# A nanobody against a deazaflavin-dependent oxidoreductase

The target is a nitroreductase family deazaflavin-dependent oxidoreductase from Nitrososphaerota, possibly one domain of it. All structures and binding effects here are computed, and none is a laboratory measurement.

Target: MKFKAVLETKGRDTGKMHRVWLLAVKYEGKLYFSRRNTNSDWLKNAQKNPDVRIEFGGQSFAGRASLVSDDSLCKKISQLKYDDEKRANEPRVVLEVDYN

Starting nanobody: QVQLVETGGGLVQAGGSLRLSCVASGGTGSIEAIGWFRQAPGKERDFVAGIIWSDGDTYYQDSVKGRFTISRDNAKNTVYLQMNSLKPEDTAVYYCKADLDDGSFDPRGYGVWGRGTLVTVSS

Folding the sequences together gives this model.
């Protein structure tokens, strides 16, 4: 199941909160966020400080972020995110957020 | 390489309408999302409206909901912003941006900007 959510991360250099609207994938009770670029603010922020917040459906949740190292899970997340075969099969960096 | 060209800006009276176009060319298969942003003098570029490339879902800043409509024509690789009930507060340079990364509407995210088109809404 995919939907738009806000991911809030603490800035690794500034300490300021960053809020980004991202497409989230819910799978087996957790949220996943994916991207092409490994050198980006929300990914690096969440790696530095894995205590994050997510917002969807008018509600806010505390979460714990980690980078997905399992290639089969990364591929599964891309298949759930993208309807087209080309995007579904492209490599992505995937962040898992375990919330509640 | 993705390139974006905005057109359709101009001078319009309050209450009027304009339609902006953003024509994408080059490697458009890499686009994750297209967003419209606007910048008034002395301010940062603020999100206005956006469309997710893979599924066509649309998103709007609260201040433009019900007045602005984003849409696209896949055959022309063009994204439109229909702006109705325009107010002087809508005066800005309007930019389209192609996100090439995560599908976010973040002005600091990785992507490509158009050159902008000026919209002036007179009293």
């Amino acid at each position: 199941m995919k939907f738009k959510a806000v991911l809030e991360t603490k800035g690794r250099d500034t300490g300021k909160m960053h809020r980004v609207w991202l497409l989230a994938v819910k799978y087996e009770g957790k949220l996943y966020f994916s991207r092409r670029n490994t050198n980006s603010d929300w990914l690096k922020n969440a790696q530095k400080n894995p205590d994050v917040r997510i917002e969807f459906g008018g509600q806010s949740f505390a979460g714990r972020a980690s980078l997905v190292s399992d290639d089969s899970l990364c591929k599964k997340i891309s298949q759930l995110k993208y309807d087209d075969e080309k995007r579904a099969n492209e490599p992505r960096v995937v962040l898992e957020v375990d919330y509640n | 390489q993705v390139q974006l060209v905005e057109t359709g800006g101009g001078l319009v009276q309050a209450g009027g309408s304009l339609r902006l176009s953003c024509v994408a060319s080059g490697g458009t298969g890499s686009i994750e999302a297209i967003g419209w942003f606007r910048q008034a003098p002395g301010k940062e570029r603020d999100f206005v409206a956006g469309i997710i490339w893979s599924d066509g879902d649309t998103y709007y800043q609260d201040s433009v909901k019900g007045r602005f409509t984003i849409s696209r024509d896949n055959a022309k690789n063009t994204v439109y912003l229909q702006m109705n009930s325009l107010k002087p507060e809508d005066t800005a340079v309007y930019y389209c941006k192609a996100d090439l990364d995560d599908g976010s509407f973040d002005p600091r995210g990785y992507g490509v900007w158009g050159r902008g088109t000026l919209v002036t809404v007179s009293s």

Numbering runs sequentially along each chain and follows no antibody scheme. In the starting design, CDR1 hydrogen-bonds through its backbone to target R36 and R87, and its E32 forms salt bridges with target R36 and R92. In CDR2, Y59 rests on target K4 and W21. In CDR3, D101 and D102 both pair with target R35. Each step edits the running best and is compared with it.

## CDR2 and the target's strands

Step 1 makes two edits, D to M at position 57 and Y to W at position 59. Binder D57 has no lasting contact, while Y59 lies against target K4 and W21. The variant is expected to bind far more avidly than the starting design, and it becomes the running best. M57 settles against target K4 and L23, and W59 spreads across target K4, W21, L22 and L23. The backbone of binder T58 also gains a hydrogen bond to target K4. Better nonpolar coverage of these strands probably explains the gain, though neither edit can be credited alone.

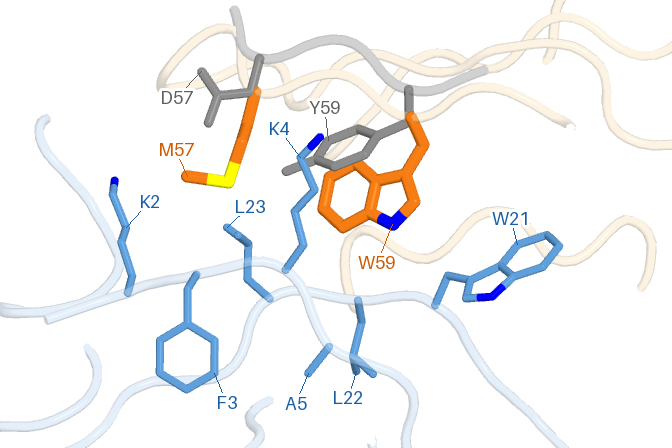
Y to W at position 59 and D to M at position 57 near target K4, W21, L22 and L23, with old side chains gray, new ones orange and target residues blue. Each close-up shows one of several predicted models, with close polar atoms joined by dashes; the description keeps to bonds found in a majority of the models.

## The arginine-rich patch

Step 2 changes G to D at position 29 and D to W at position 101. Binder G29 makes a backbone hydrogen bond to target R87. D101 pairs with target R35, leans on N37 and hydrogen-bonds to the backbone of R36 and N37. Binding holds steady, per model, and the edits are not kept. W101 lies against target R35 and retains the backbone bond to R36, while D29 adds a salt bridge to target K86. One salt bridge may make up for the other, or tryptophan may be an adequate partner for the arginine.

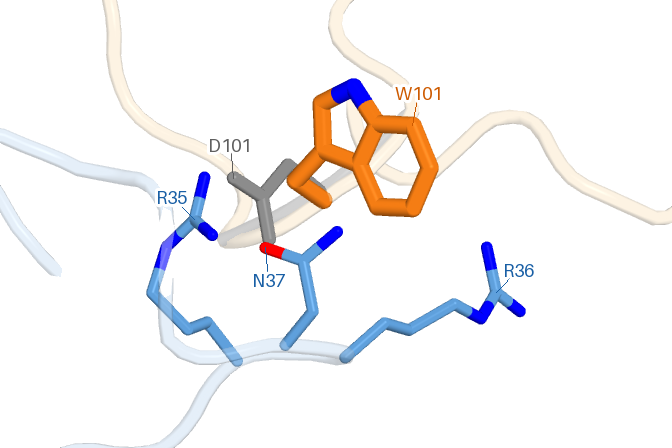
D to W at position 101, with target R35, R36 and N37.

Step 3 changes E to P at position 32 and D to L at position 101. Binder E32 pairs with target R36 and R92 and hydrogen-bonds to Y82, while D101 pairs with target R35. The variant is predicted to bind far worse and is set aside. No reliable pose emerges. Removing both acids from a basic patch is a plausible cause, and proline may also distort CDR1.

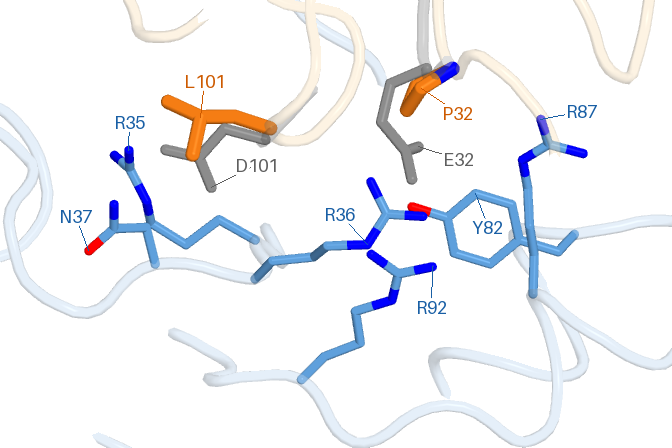
D to L at position 101 and E to P at position 32, laid onto the earlier design's pose near target R35, R36, Y82 and R92.

Step 4 changes W to D at position 53, where the tryptophan only grazes target R87. The variant is expected to bind about as well as the running best, which stays. D53 forms a salt bridge with target R87, but binder G29 loses its backbone bond to that arginine. The exchange appears to cancel out.

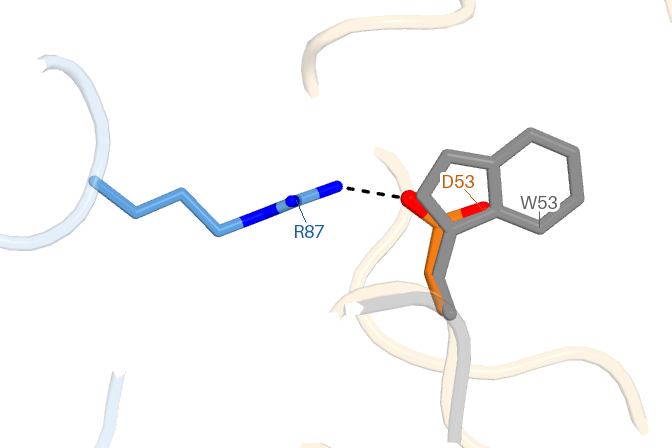
W to D at position 53, with target R87.

Step 5 changes D to K at position 101, replacing the acid that pairs with target R35. Modelled binding drops sharply, and the edit is discarded. K101 still touches target R35 and keeps the backbone bond to R36, but the salt bridge and the contacts with N37 are gone. Because neutral tryptophan is tolerated in step 2, albeit with a second edit, the likely problem is a positive charge among arginines.

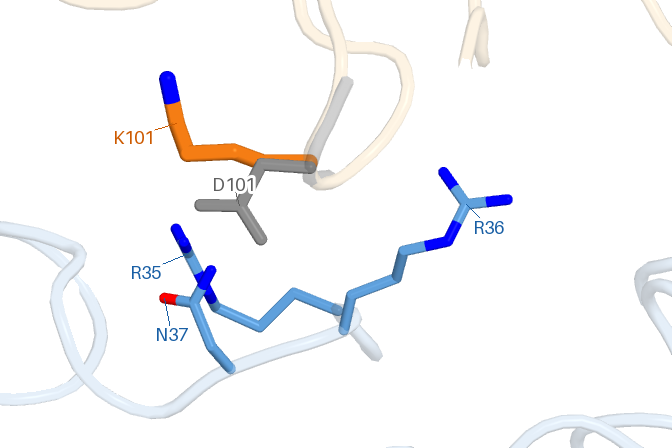
D to K at position 101, with target R35, R36 and N37.

## Contacts across the three loops

Step 6 changes W to D at position 59 and D to H at position 102. Binder W59 covers target K4 and W21 through L23, while D102 pairs with target R35 and hydrogen-bonds to W42. The variant is computed to bind far worse and is not kept. It has no dependable pose. Losing the large ring or losing the acid could each be responsible.

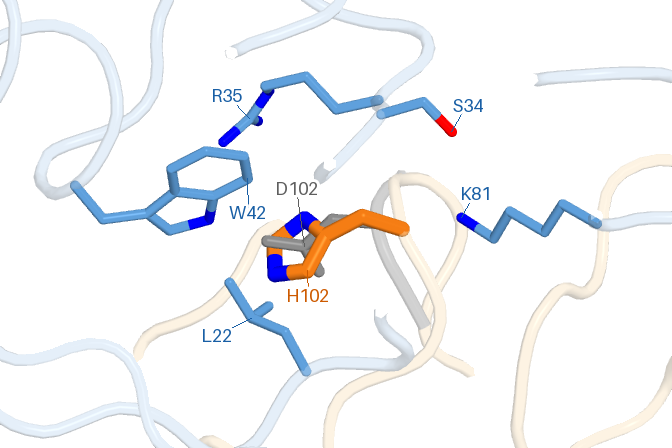
D to H at position 102, with target L22, R35, W42 and K81.

Step 7 changes I to T at position 31, which meets target R87 through a backbone hydrogen bond. The variant is predicted to bind about as well as the running best, so isoleucine stays. T31 makes the same bond, binder T28 gains one to target R87, and binder E32 no longer packs against target R36. A contact made by the backbone probably depends little on which of these side chains is present.

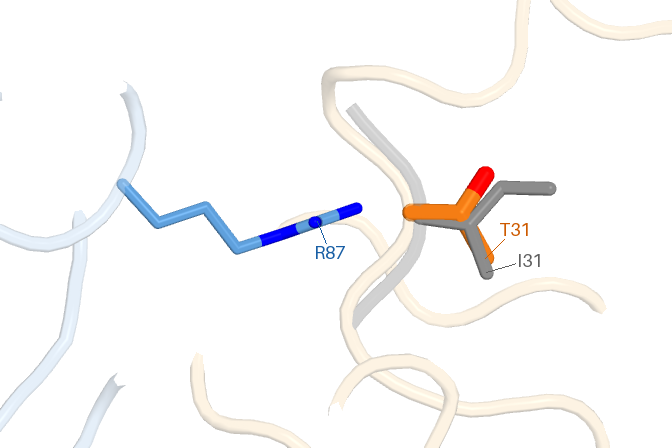
I to T at position 31, with target R87.

Step 8 changes L to A at position 100 and S to Y at position 104. Binder L100 makes a backbone bond to target R36, and S104 skims target V20, W21 and L22. Binding falls steeply, per model, and both edits are dropped. A100 keeps the backbone bond, while Y104 only brushes target W21 through L23 and K81. Binder S30 and E32 each lose a contact with target R36, though other contacts form. These changes do not clearly explain so large a loss, but either edit might reshape CDR3.

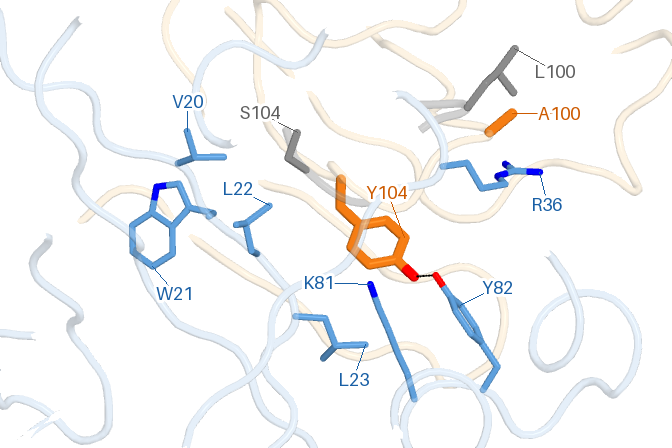
S to Y at position 104 and L to A at position 100, with target W21, L22, R36 and K81.

Step 9 changes E to I at position 32, where the glutamate engages target R36, R92 and Y82. The variant is predicted to bind far worse and is left behind. No convincing pose is found. Isoleucine can supply neither the salt bridges nor the side-chain hydrogen bond, so this single edit suggests that the glutamate is an anchor. That also fits step 3.

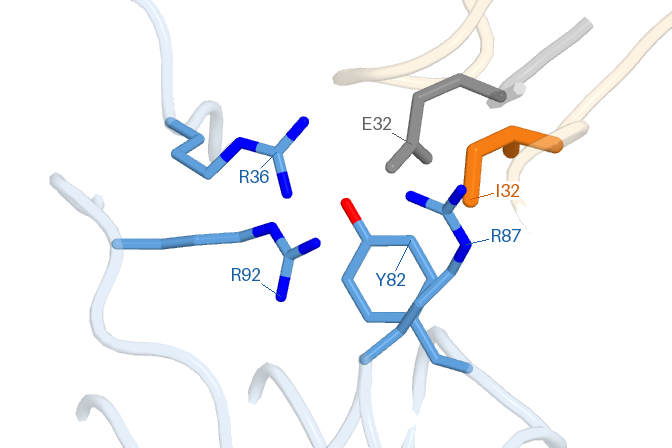
E to I at position 32, with target R36, Y82, R87 and R92.

Step 10 changes D to E at position 102 and R to E at position 108. Binder D102 bonds with target R35 and W42, while R108 lightly touches target H18. The variant is predicted to bind less avidly than the running best and is not adopted. E102 rests on target R35 but makes neither the salt bridge nor the hydrogen bond, and several CDR1 hydrogen bonds disappear. E108 sits at the fringe of target D41. The longer acid may fit poorly at 102, or like charges may repel at 108.

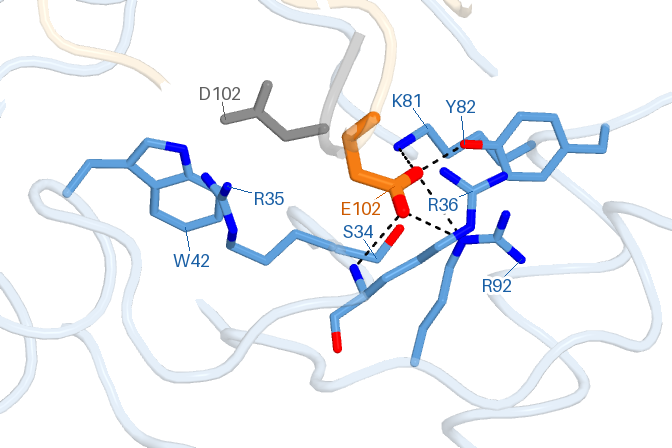
D to E at position 102, with target R35, W42, K81 and Y82.

Step 11 changes S to I at position 54 and S to R at position 104. Binder S54 lies at the edge of target Y82, D83, D84 and R87, and S104 skims target V20 through L22. Predicted binding drops heavily, so the running best stands. The variant finds no reliable pose. Together with step 8, this hints that position 104 has little room, though both large residues arrive with a second edit.

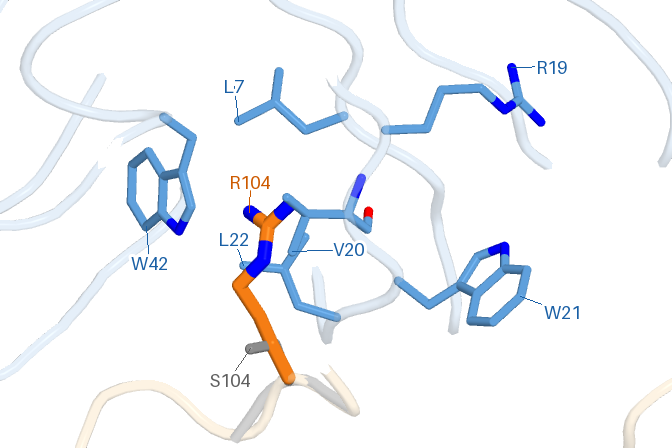
S to R at position 104, laid onto the earlier design's pose near target V20, W21, L22 and W42.

## CDR3 and the surface around target W21

Step 12 changes G to L at position 103, where the glycine makes only slight contact with target W21 and L22. The variant is predicted to bind better and becomes the running best. L103 nestles against target L23 and Y82, and the pose shifts. CDR1 gives up its backbone bonds to target R36 and R87, while binder E32 gains a salt bridge to target R87 and framework E44 gains one to target K16. Leucine probably fills a nonpolar space that glycine leaves empty, and the new pose may contribute too.

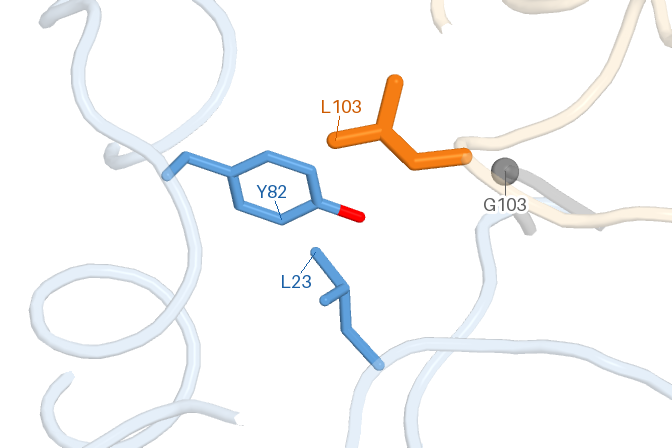
G to L at position 103, with target L23 and Y82.

Step 13 changes W to Y at position 59 and D to W at position 101. Binder W59 spans target K4 and W21 through L23, while D101 holds target R35, R36 and N37. The variant is expected to bind far less avidly than the running best and is discarded. No trustworthy pose results. Since W101 is tolerated in step 2, the smaller ring at 59 is a natural suspect. However, D29 is absent here and the pose has changed, so the aspartate may matter as well.

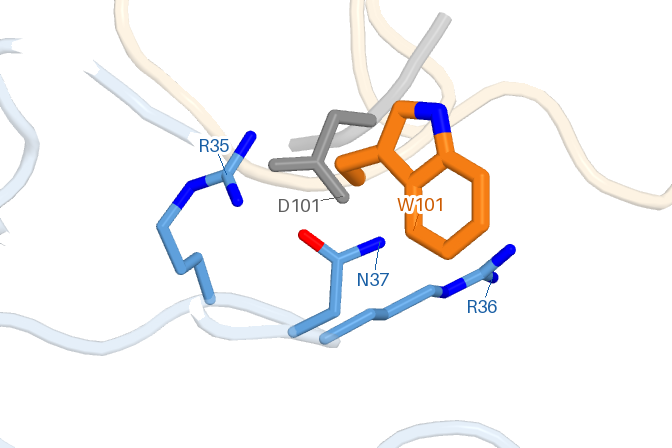
D to W at position 101, with target R35, R36 and N37.

Step 14 changes F to G at position 105. The phenylalanine lies against target W21, and their backbones share a hydrogen bond. Binding drops sharply, per model, and F105 stays. The variant has no well-defined pose. Glycine removes the aromatic contact and probably loosens the backbone that pairs with the target's strand.

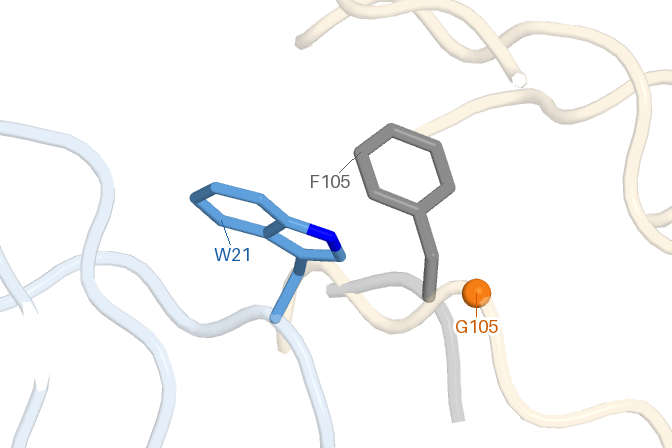
F to G at position 105, with target W21.

Step 15 changes D to G at position 106, where the aspartate rests on target V20. The variant is computed to bind far worse and is not carried forward. Again, no dependable pose appears. That modest contact hardly explains the size of the loss, so the aspartate may also help hold CDR3 in shape.

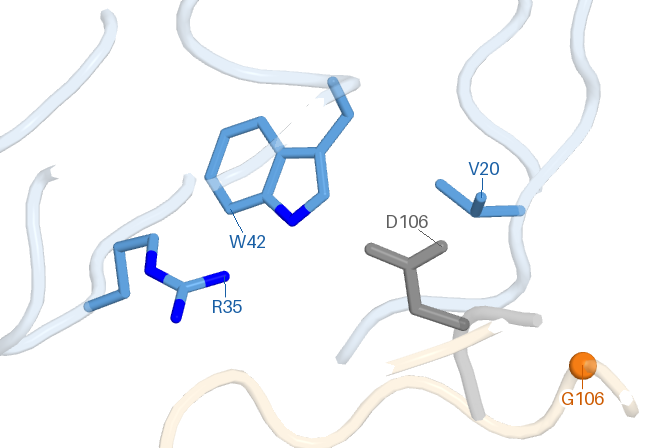
D to G at position 106, with target V20, R35 and W42.

Step 16 changes L to I at position 103, where the leucine sits against target L23 and Y82. The variant is expected to bind far less avidly than the running best, so leucine stays. I103 keeps both contacts, reaches target K81 and adds a backbone bond to L23. The pose shifts, restoring the CDR1 backbone bonds but breaking the salt bridge from binder E44 to target K16 and loosening binder D101 from target R35 and R36. The local contacts do not explain the loss. Branching nearer the backbone may make the whole loop sit differently.

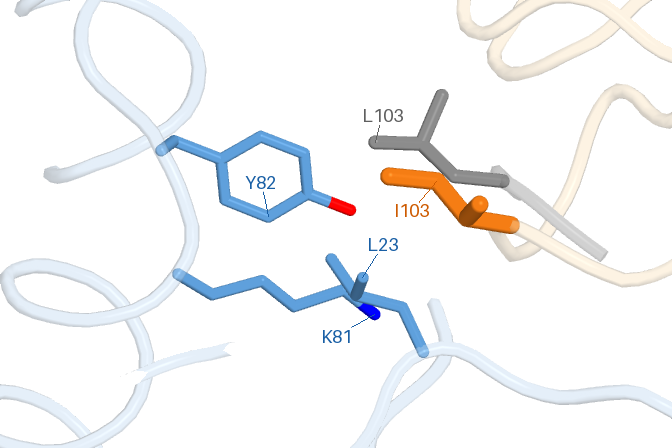
L to I at position 103, with target L23, K81 and Y82.

## What this target wants

The best design overall comes from step 12 and carries D to M at position 57, Y to W at position 59 and G to L at position 103. It is predicted to bind far better than the starting design, with moderate confidence in the modelled interface.

Final nanobody: QVQLVETGGGLVQAGGSLRLSCVASGGTGSIEAIGWFRQAPGKERDFVAGIIWSDGMTWYQDSVKGRFTISRDNAKNTVYLQMNSLKPEDTAVYYCKADLDDLSFDPRGYGVWGRGTLVTVSS

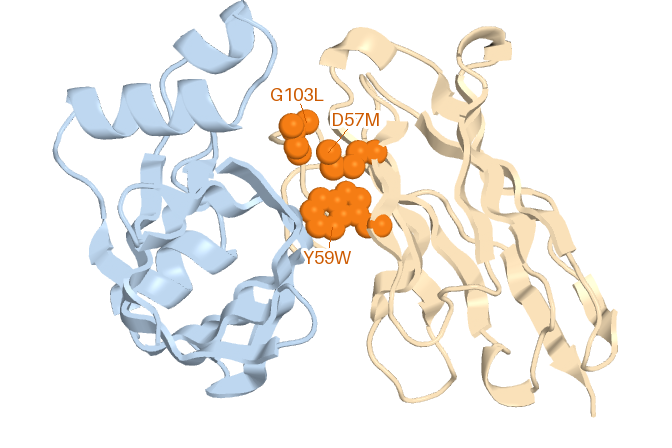
The whole final complex, with the target pale blue, the binder pale orange and the side chains that differ from the start as orange spheres.

The predictions favor nonpolar coverage of the target's strands. Binder M57 and W59, supported as a pair, cover target K4 and W21 through L23. L103 fits against target L23 and Y82, and F105 lies on target W21. Binder D106 is worth keeping, perhaps for loop shape.

They also favor acids facing the basic patch. In the final pose, binder E32 pairs with target R36 and R87, D101 with target R35, and D102 with target K81. The evidence is clearest for E32, since D102 is never edited alone and D101 can give way to tryptophan in one setting. Binder R108 pairs with target D41, while positions 31 and 53 tolerate the edits tried in the earlier pose.

The predictions argue against a positive charge at binder position 101, nonpolar replacements at 32, isoleucine at 103 and glycine at 105 or 106. More tentatively, they disfavor a smaller residue at 59 and a bulky one at 104.